The target is a response regulator domain-containing protein from Melioribacter.

Target sequence: MSYILLIDEDLNFRGLLKKFIEKKFMTKVVEVNSEKEALDKIDRRKPRMVFINTDADFGSGLDFLETLKSFEVPVIALTANNEREYIEKLISYRIEGCLLKTDVLSQLAERLERIFHRYEHLYV

Starting binder sequence: MRLRIRWEELSEAQKEVLERVANFIFQAYINGQDGGRVDFEEIKRAVERLSAEAGLSEEDTKLVIEFMRDLFEEYEGNAQYVLVFFLEQ

Backbone model:
């Protein structure tokens, strides 16, 4: 059964994102709090897509993005940091998208719809 | 869920006010203010303030308040479900 992996310690944002994704796109979301939990889930079954909070306090920081990209799954960064240099650094890891926690709600919804539309045909 | 007023029946100006109200709820929820809870009286005051800034009539503002009241009651005050409703619009 395919699933979305959501790596974020922020319970309120994580819960909202999970609820919306599961209801709107009818796909299971598995939440984890750490890199170790994420790797354990990926080892058991590769997710169709990964959402990861890249703001500090989450293990190795941006180095984990390289690890995730090695599994050849789409990776979407979640961040509250909208500084240009930081966003440009995230993009340099060739991630498939970025969701700003500080964006207005309608922009969050539009970005999620575009992400899921782009990748909806990749998994069964 | 059954709302007396459907999203599609609202004017563009009313929808713009509601988008701003939804962002008020969103920021309160994700920042964990008051335990992530937002009560309806805060929502009503936000609707009134944002409607006045947008130049809505008293009648149009009342409809926006009634829309939010129905939505909040339908989800028993659960901000997460209210926010999911707005994400789906």
């Amino acid at each position: 059964m395919s699933y979305i992996l959501l790596i974020d310690e922020d319970l309120n944002f994580r819960g909202l994102l999970k609820k919306f994704i599961e209801k709107k796109f009818m796909t299971k979301v598995v939440e984890v709090n750490s890199e170790k939990e994420a790797l354990d889930k990926i080892d058991r079954r590769k997710p169709r897509m990964v959402f990861i909070n890249t703001d500090a306090d989450f293990g190795s920081g941006l180095d984990f993005l390289e690890t995730l990209k090695s599994f050849e799954v789409p990776v979407i960064a979640l961040t509250a940091n909208n500084e240009r240099e930081y966003i440009e650094k995230l993009i340099s890891y060739r991630i498939e998208g970025c969701l700003l926690k500080t964006d207005v709600l309608s922009q969050l919804a539009e970005r999620l719809e575009r992400i899921f539309h782009r990748y909806e045909h990749l998994y069964v | 869920m059954r709302l007396r007023i459907r999203w599609e029946e609202l004017s563009e100006a009313q929808k713009e006010v509601l988008e701003r109200v939804a962002n008020f709820i969103f920021q309160a929820y994700i920042n964990g203010q008051d335990g992530g809870r937002v009560d309806f009286e805060e929502i009503k005051r936000a609707v009134e303030r944002l409607s006045a800034e947008a130049g809505l009539s008293e009648e149009d503002t009342k409809l926006v308040i009634e829309f939010m009241r129905d939505l909040f009651e339908e989800y028993e005050g659960n901000a997460q479900y209210v926010l999911v409703f707005f994400l789906e619009q």

Every structure and every effect on binding described here is a computational prediction, not a measurement.

As a variant of the starting design, E19Y is predicted to be an equally effective binder. E19, in the binder's first helix, hydrogen bonds to target S106, whereas the tyrosine finds no lasting partner. That bond therefore seems dispensable, and the starting design remains the current lead.

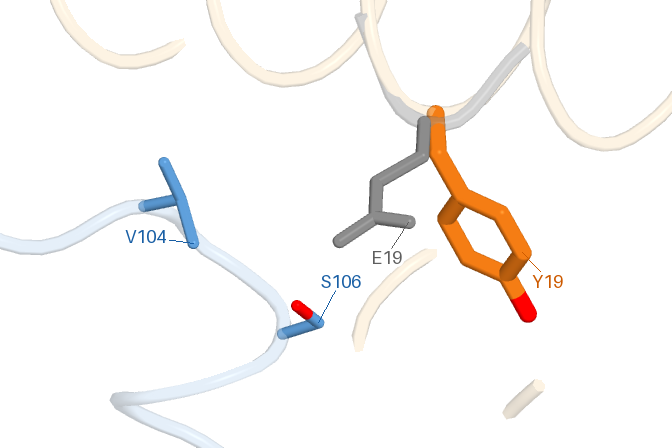
E19Y near target V104 and S106, with the old side chain gray, the new one orange and target residues blue. Only one of the repeated predictions is pictured each time, with dashes for its possible hydrogen bonds; the description keeps to bonds found in a majority of the models.

According to the prediction, the variant combining A22E, V84W and L87A binds far worse than the current lead. Binder A22 only grazes target L105, but in the fourth helix V84 rests against target K19, and L87 sits among target L16, F20, L105 and A109. The variant cannot be placed reliably. Stripping the leucine from that hydrophobic patch could be costly, as could the added charge or bulk, and the trial does not separate them.

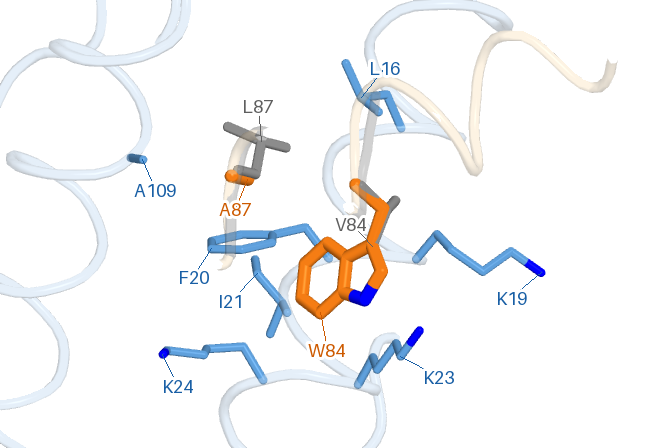
L87A and V84W laid onto the earlier design's pose, near target L16, K19, F20 and A109.

With L83V, the predicted grip on the target loosens. Binder L83, in the fourth helix, leans on target L16, and the valine variant has no dependable docked structure. A shorter, beta-branched side chain may fall short of L16, and it is also less at home in a helix.

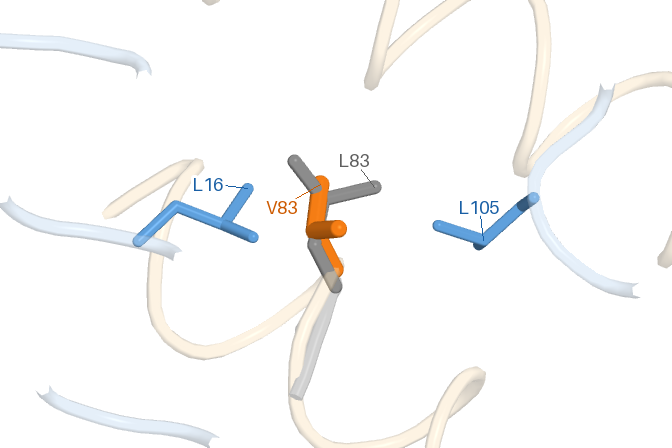
L83V with target L16 and L105.

Predicted binding by the E88N variant trails that of the current lead. Near the end of the binder's fourth helix, E88 lies along target K23 and forms a salt bridge with it. Asparagine gives up both charge and length, and since the variant's placement is uncertain, we cannot tell which matters.

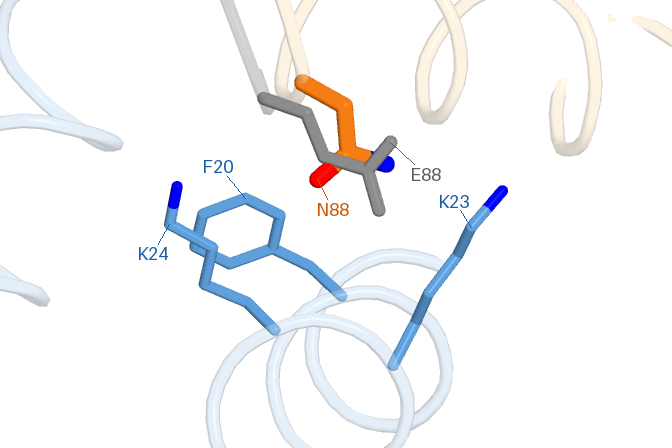
E88N with target F20, K23 and K24.

Together, N23P, F26W and Q80N yield a binder expected to grip much less firmly. In the current lead, N23 touches target V104 and hydrogen bonds to the L105 backbone. Binder F26 nestles among target F13, L16, L105 and L108, while binder Q80 lies over target L16 and K19. No convincing complex emerges for the variant. A proline within the first helix is an obvious suspect, though it is not tested alone.

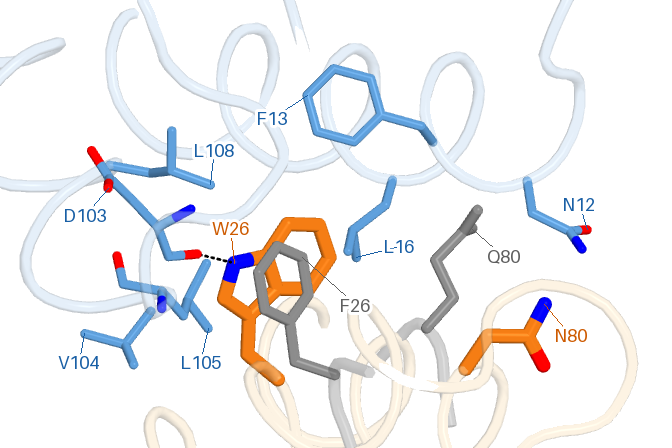
F26W and Q80N with target N12, F13, L16, L105 and L108.

For L87M, the predicted call is much better. Methionine keeps the leucine's contacts with target L16, F20, L105 and A109 and extends to L108, while binder L83 now also meets target L105. The longer, flexible, unbranched chain probably follows this hydrophobic surface more closely. This variant becomes the current lead.

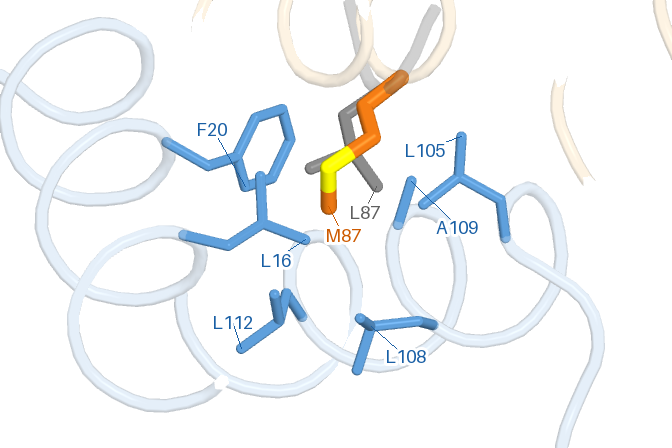
L87M with target L16, F20, L105, L108, A109 and L112.

Built on the current lead, E88W is predicted to be a far weaker binder. Tryptophan trades the salt bridge to target K23 for contact with F20, K23 and K24, and binder Q80 gains a hydrogen bond to target K19. The broader contact does not explain the loss, although a large, rigid ring may sit awkwardly beside these lysines.

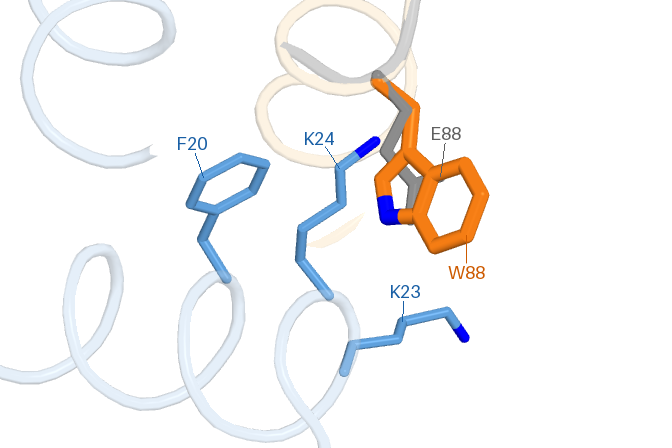
E88W with target F20, K23 and K24.

The prediction has the V84L variant binding worse than the current lead. Binder V84 now touches target K19 and F20, and leucine adds L16 to these. Nothing obvious is lost, so I can only suggest that the extra bulk crowds a site the valine already fills.

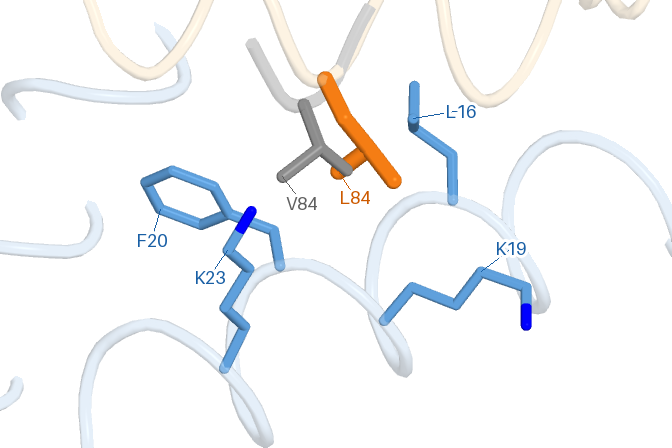
V84L with target L16, K19, F20 and K23.

The modelled grip of the G35N variant neither tightens nor loosens. This binder loop glycine just brushes target N12, and asparagine makes no persistent contact, as one might expect at the fringe of the interface.

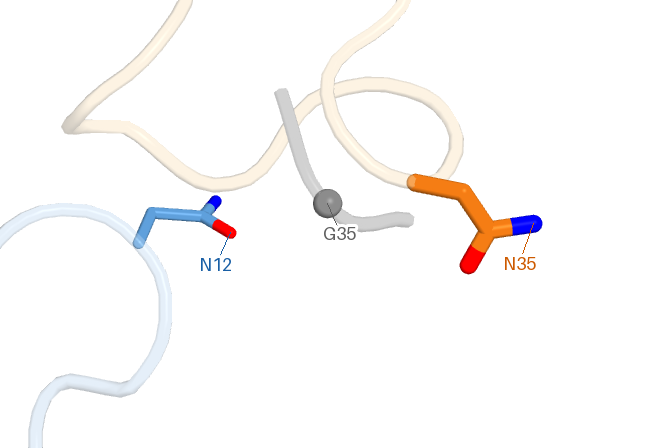
G35N beside target N12.

With N31L, Q80L and M87L combined, computed binding falls far behind the current lead, and the docking becomes unreliable. Binder N31, in the first helix, has no regular partner. Binder Q80, however, hydrogen bonds to the target G15 backbone while lying over L16 and K19, and a leucine side chain cannot make that bond. Reversing the favorable methionine substitution probably contributes too.

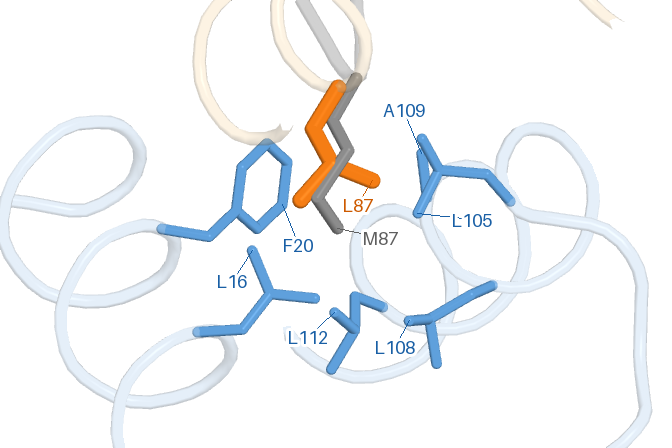
M87L with target L16, F20, L105, L108 and A109.

F26W, I30L and F86M yield a binder predicted to hold on about as firmly as the current lead. Tryptophan retains target L16, L105 and L108, adds F13 and hydrogen bonds to the D103 backbone. Binder L30 keeps the isoleucine's contact with target F13 and makes a backbone hydrogen bond to N12, while binder Y29 reaches target L16. Position 86 only skims target L105 either way. Tryptophan can apparently be accommodated at 26, but the new contacts bring no net gain, and none of these substitutions is kept.

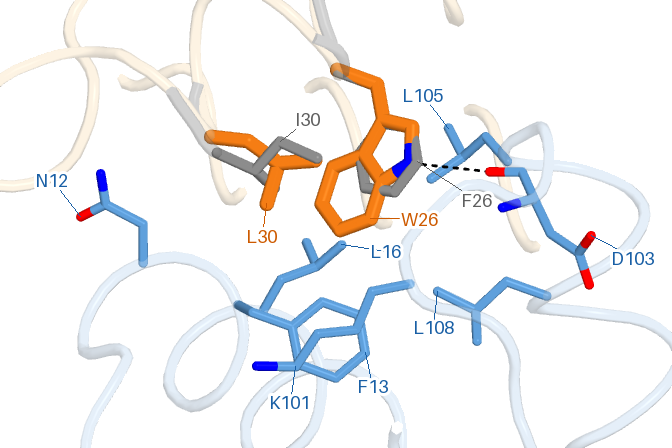
F26W and I30L with target N12, F13, L16, D103, L105 and L108.

For E88I, the predicted call is no real difference. Isoleucine lies against target F20 and K23 without the salt bridge, and binder G32 loses a backbone hydrogen bond to target N12. The charge at 88 thus appears replaceable, with nonpolar contact perhaps compensating. The current lead keeps its glutamate.

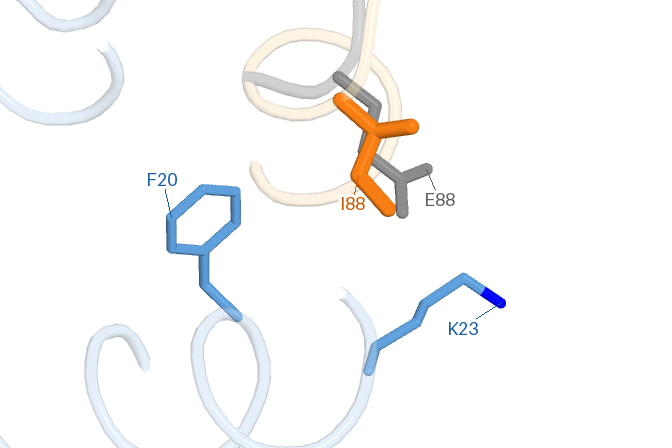
E88I with target F20 and K23.

Adding G35T, F86W and E88L to the current lead gives a much weaker predicted binder. Threonine makes no stable contact from the binder's loop, tryptophan presses on target L105 where phenylalanine scarcely reached it, and leucine exchanges the salt bridge for contact with target F20, K23 and K24. These contacts do not account for the drop, and no single substitution can be blamed.

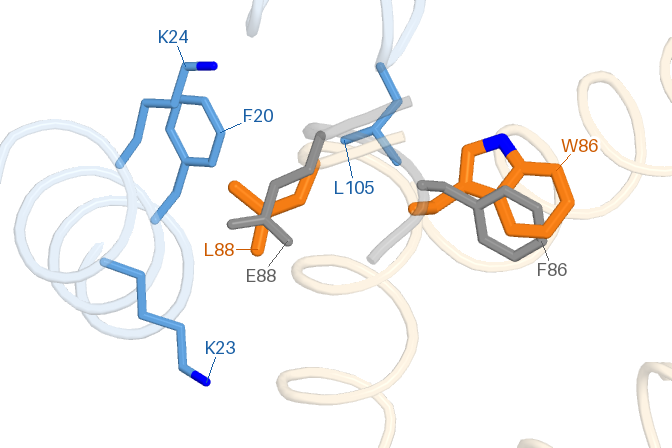
E88L and F86W with target F20, K23, K24 and L105.

According to the prediction, the variant carrying F26L, V84I and M87L binds far worse and has no well-defined position on the target. Binder F26 and M87 both contact target L16, L105 and L108, and binder V84 adjoins target K19 and F20. Shrinking the aromatic, enlarging the valine and undoing the methionine together may spoil the fit across the hydrophobic center.

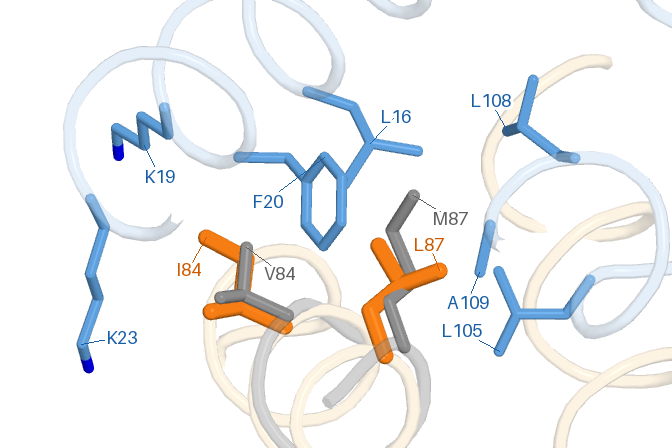
M87L and V84I with target L16, K19, F20, L105 and L108.

With F26Y, the computed grip tightens. The ring stays against target L16, L105 and L108, and its hydroxyl can now hydrogen bond to the backbone of K101, in a target loop. Binder Q80 also picks up target G15. Tyrosine plausibly helps by adding a polar anchor while preserving the ring's fit. The tryptophan variant also bonded to this loop without a net gain, so geometry may matter. F26Y joins the current lead.

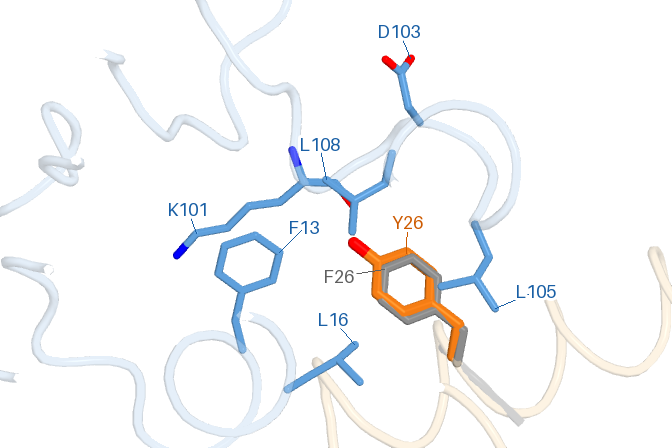
F26Y with target F13, L16, K101, L105 and L108.

Predicted binding by the variant with N31L, D34P and E88M surpasses that of the current lead. Binder L31 reaches target K101, and P34 lightly touches target N12 from the binder's loop, where neither original residue had a steady partner. Methionine gives up the salt bridge and lies across target F20, K23 and K24.

The surroundings shift as well. Binder I30 gains target N12 and L16, and binder Q80 hydrogen bonds to the N12 backbone, while binder Y29 lets go of N12 and M87 loses target L108. Nonpolar contact with the lysine stems may help, as may a stiffer loop, but the credit belongs to the set. All three substitutions are carried forward.

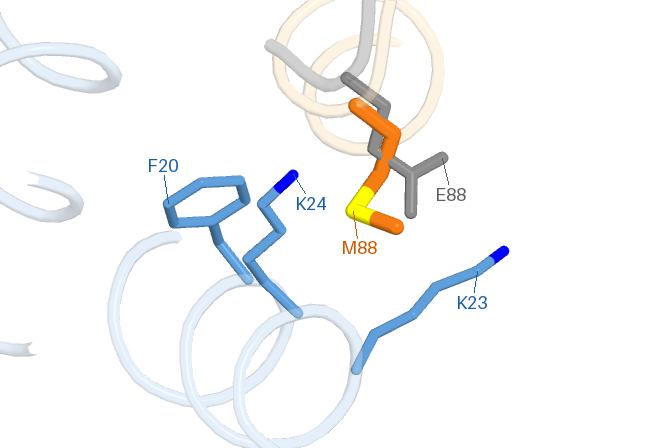
E88M with target F20, K23 and K24.

N23D yields a binder expected to grip just as firmly as the current lead. Aspartate preserves both the contact with target V104 and the hydrogen bond to the L105 backbone, suggesting that an oxygen acceptor is what counts here. The binder's asparagine stays.

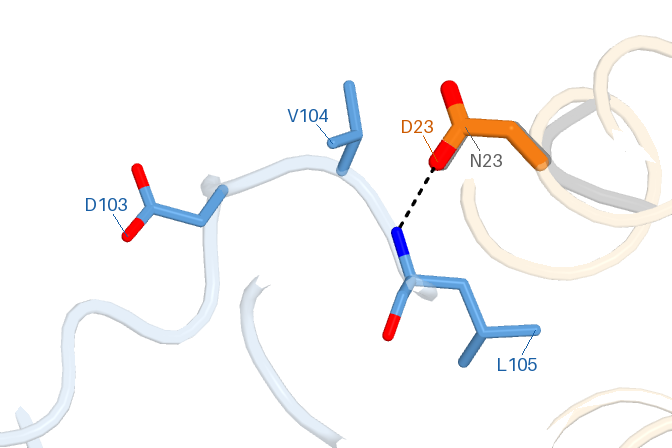
N23D with target D103, V104 and L105.

For Q80F, Y81A and M88R together, the predicted call is much worse. Phenylalanine covers target N12, G15 and L16 but loses the glutamine's hydrogen bonds to the N12 backbone and K19. Alanine hardly reaches target K19, against which binder Y81 had rested. Arginine still touches target F20 and K23, but puts a positive charge beside that lysine. Lost polar bonds, lost packing and repulsion could each contribute.

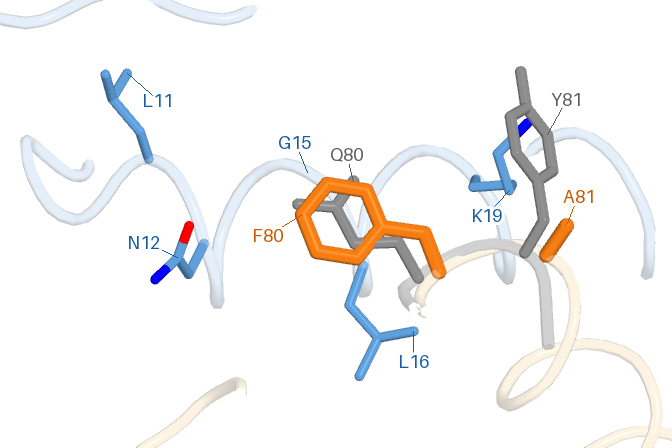
Q80F and Y81A with target N12, G15, L16 and K19.

As a variant of the current lead, Q27K is predicted to bind about equally well. Q27, in the binder's first helix, makes only glancing contact with target T102 and D103, and lysine forms no lasting interaction despite the nearby aspartate. Binder M87 regains target L108 without evident benefit, and the substitution is not retained.

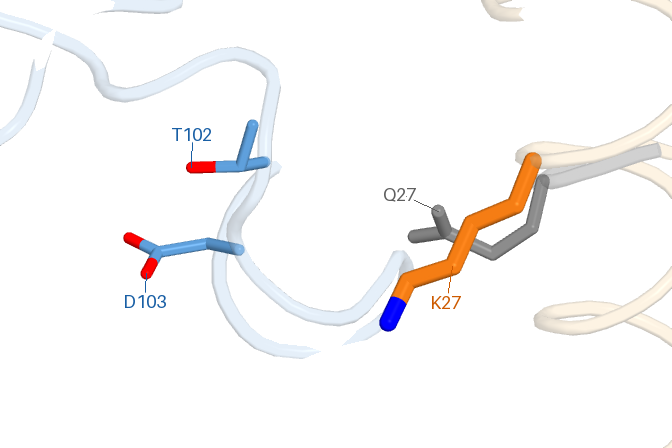
Q27K with target T102 and D103.

The best design overall carries F26Y, N31L, D34P, L87M and E88M. It is predicted to bind far better than the starting design, with a confidently modelled interface.

Final binder sequence: MRLRIRWEELSEAQKEVLERVANFIYQAYILGQPGGRVDFEEIKRAVERLSAEAGLSEEDTKLVIEFMRDLFEEYEGNAQYVLVFFMMQ

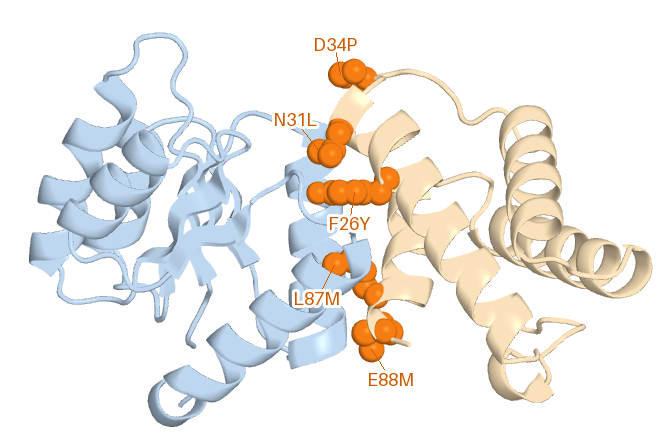
The whole final complex, with the target pale blue, the binder pale orange and side chains that differ from the start as orange spheres.

The predictions favor a binder that covers the target's hydrophobic patch of F13, L16, F20, L105 and A109 with well-fitted side chains from its first and fourth helices. The clearest preferences are a flexible methionine at binder position 87 and a tyrosine at 26 that also bonds to the target K101 backbone. Leucine is preferred to valine at 83 and valine to leucine at 84, while I30 supplies further nonpolar cover.

Around that center, the favored design has a small hydrogen bond acceptor at 23 for the target L105 backbone, a glutamine at 80 bonding to target N12 and K19, and Y81 against that same lysine. L31, P34 and M88 are favored as a group. Binder positions 19, 27 and 35 appear to contribute little.

The predictions argue against asparagine or tryptophan at 88. With less certainty, since these come only in combinations, they also discourage a positive charge beside target K23, proline at binder position 23, replacing Q80, and shrinking the side chains at 26 or 87. Extra contact alone is a poor guide on this surface, where shape seems to matter more than bulk.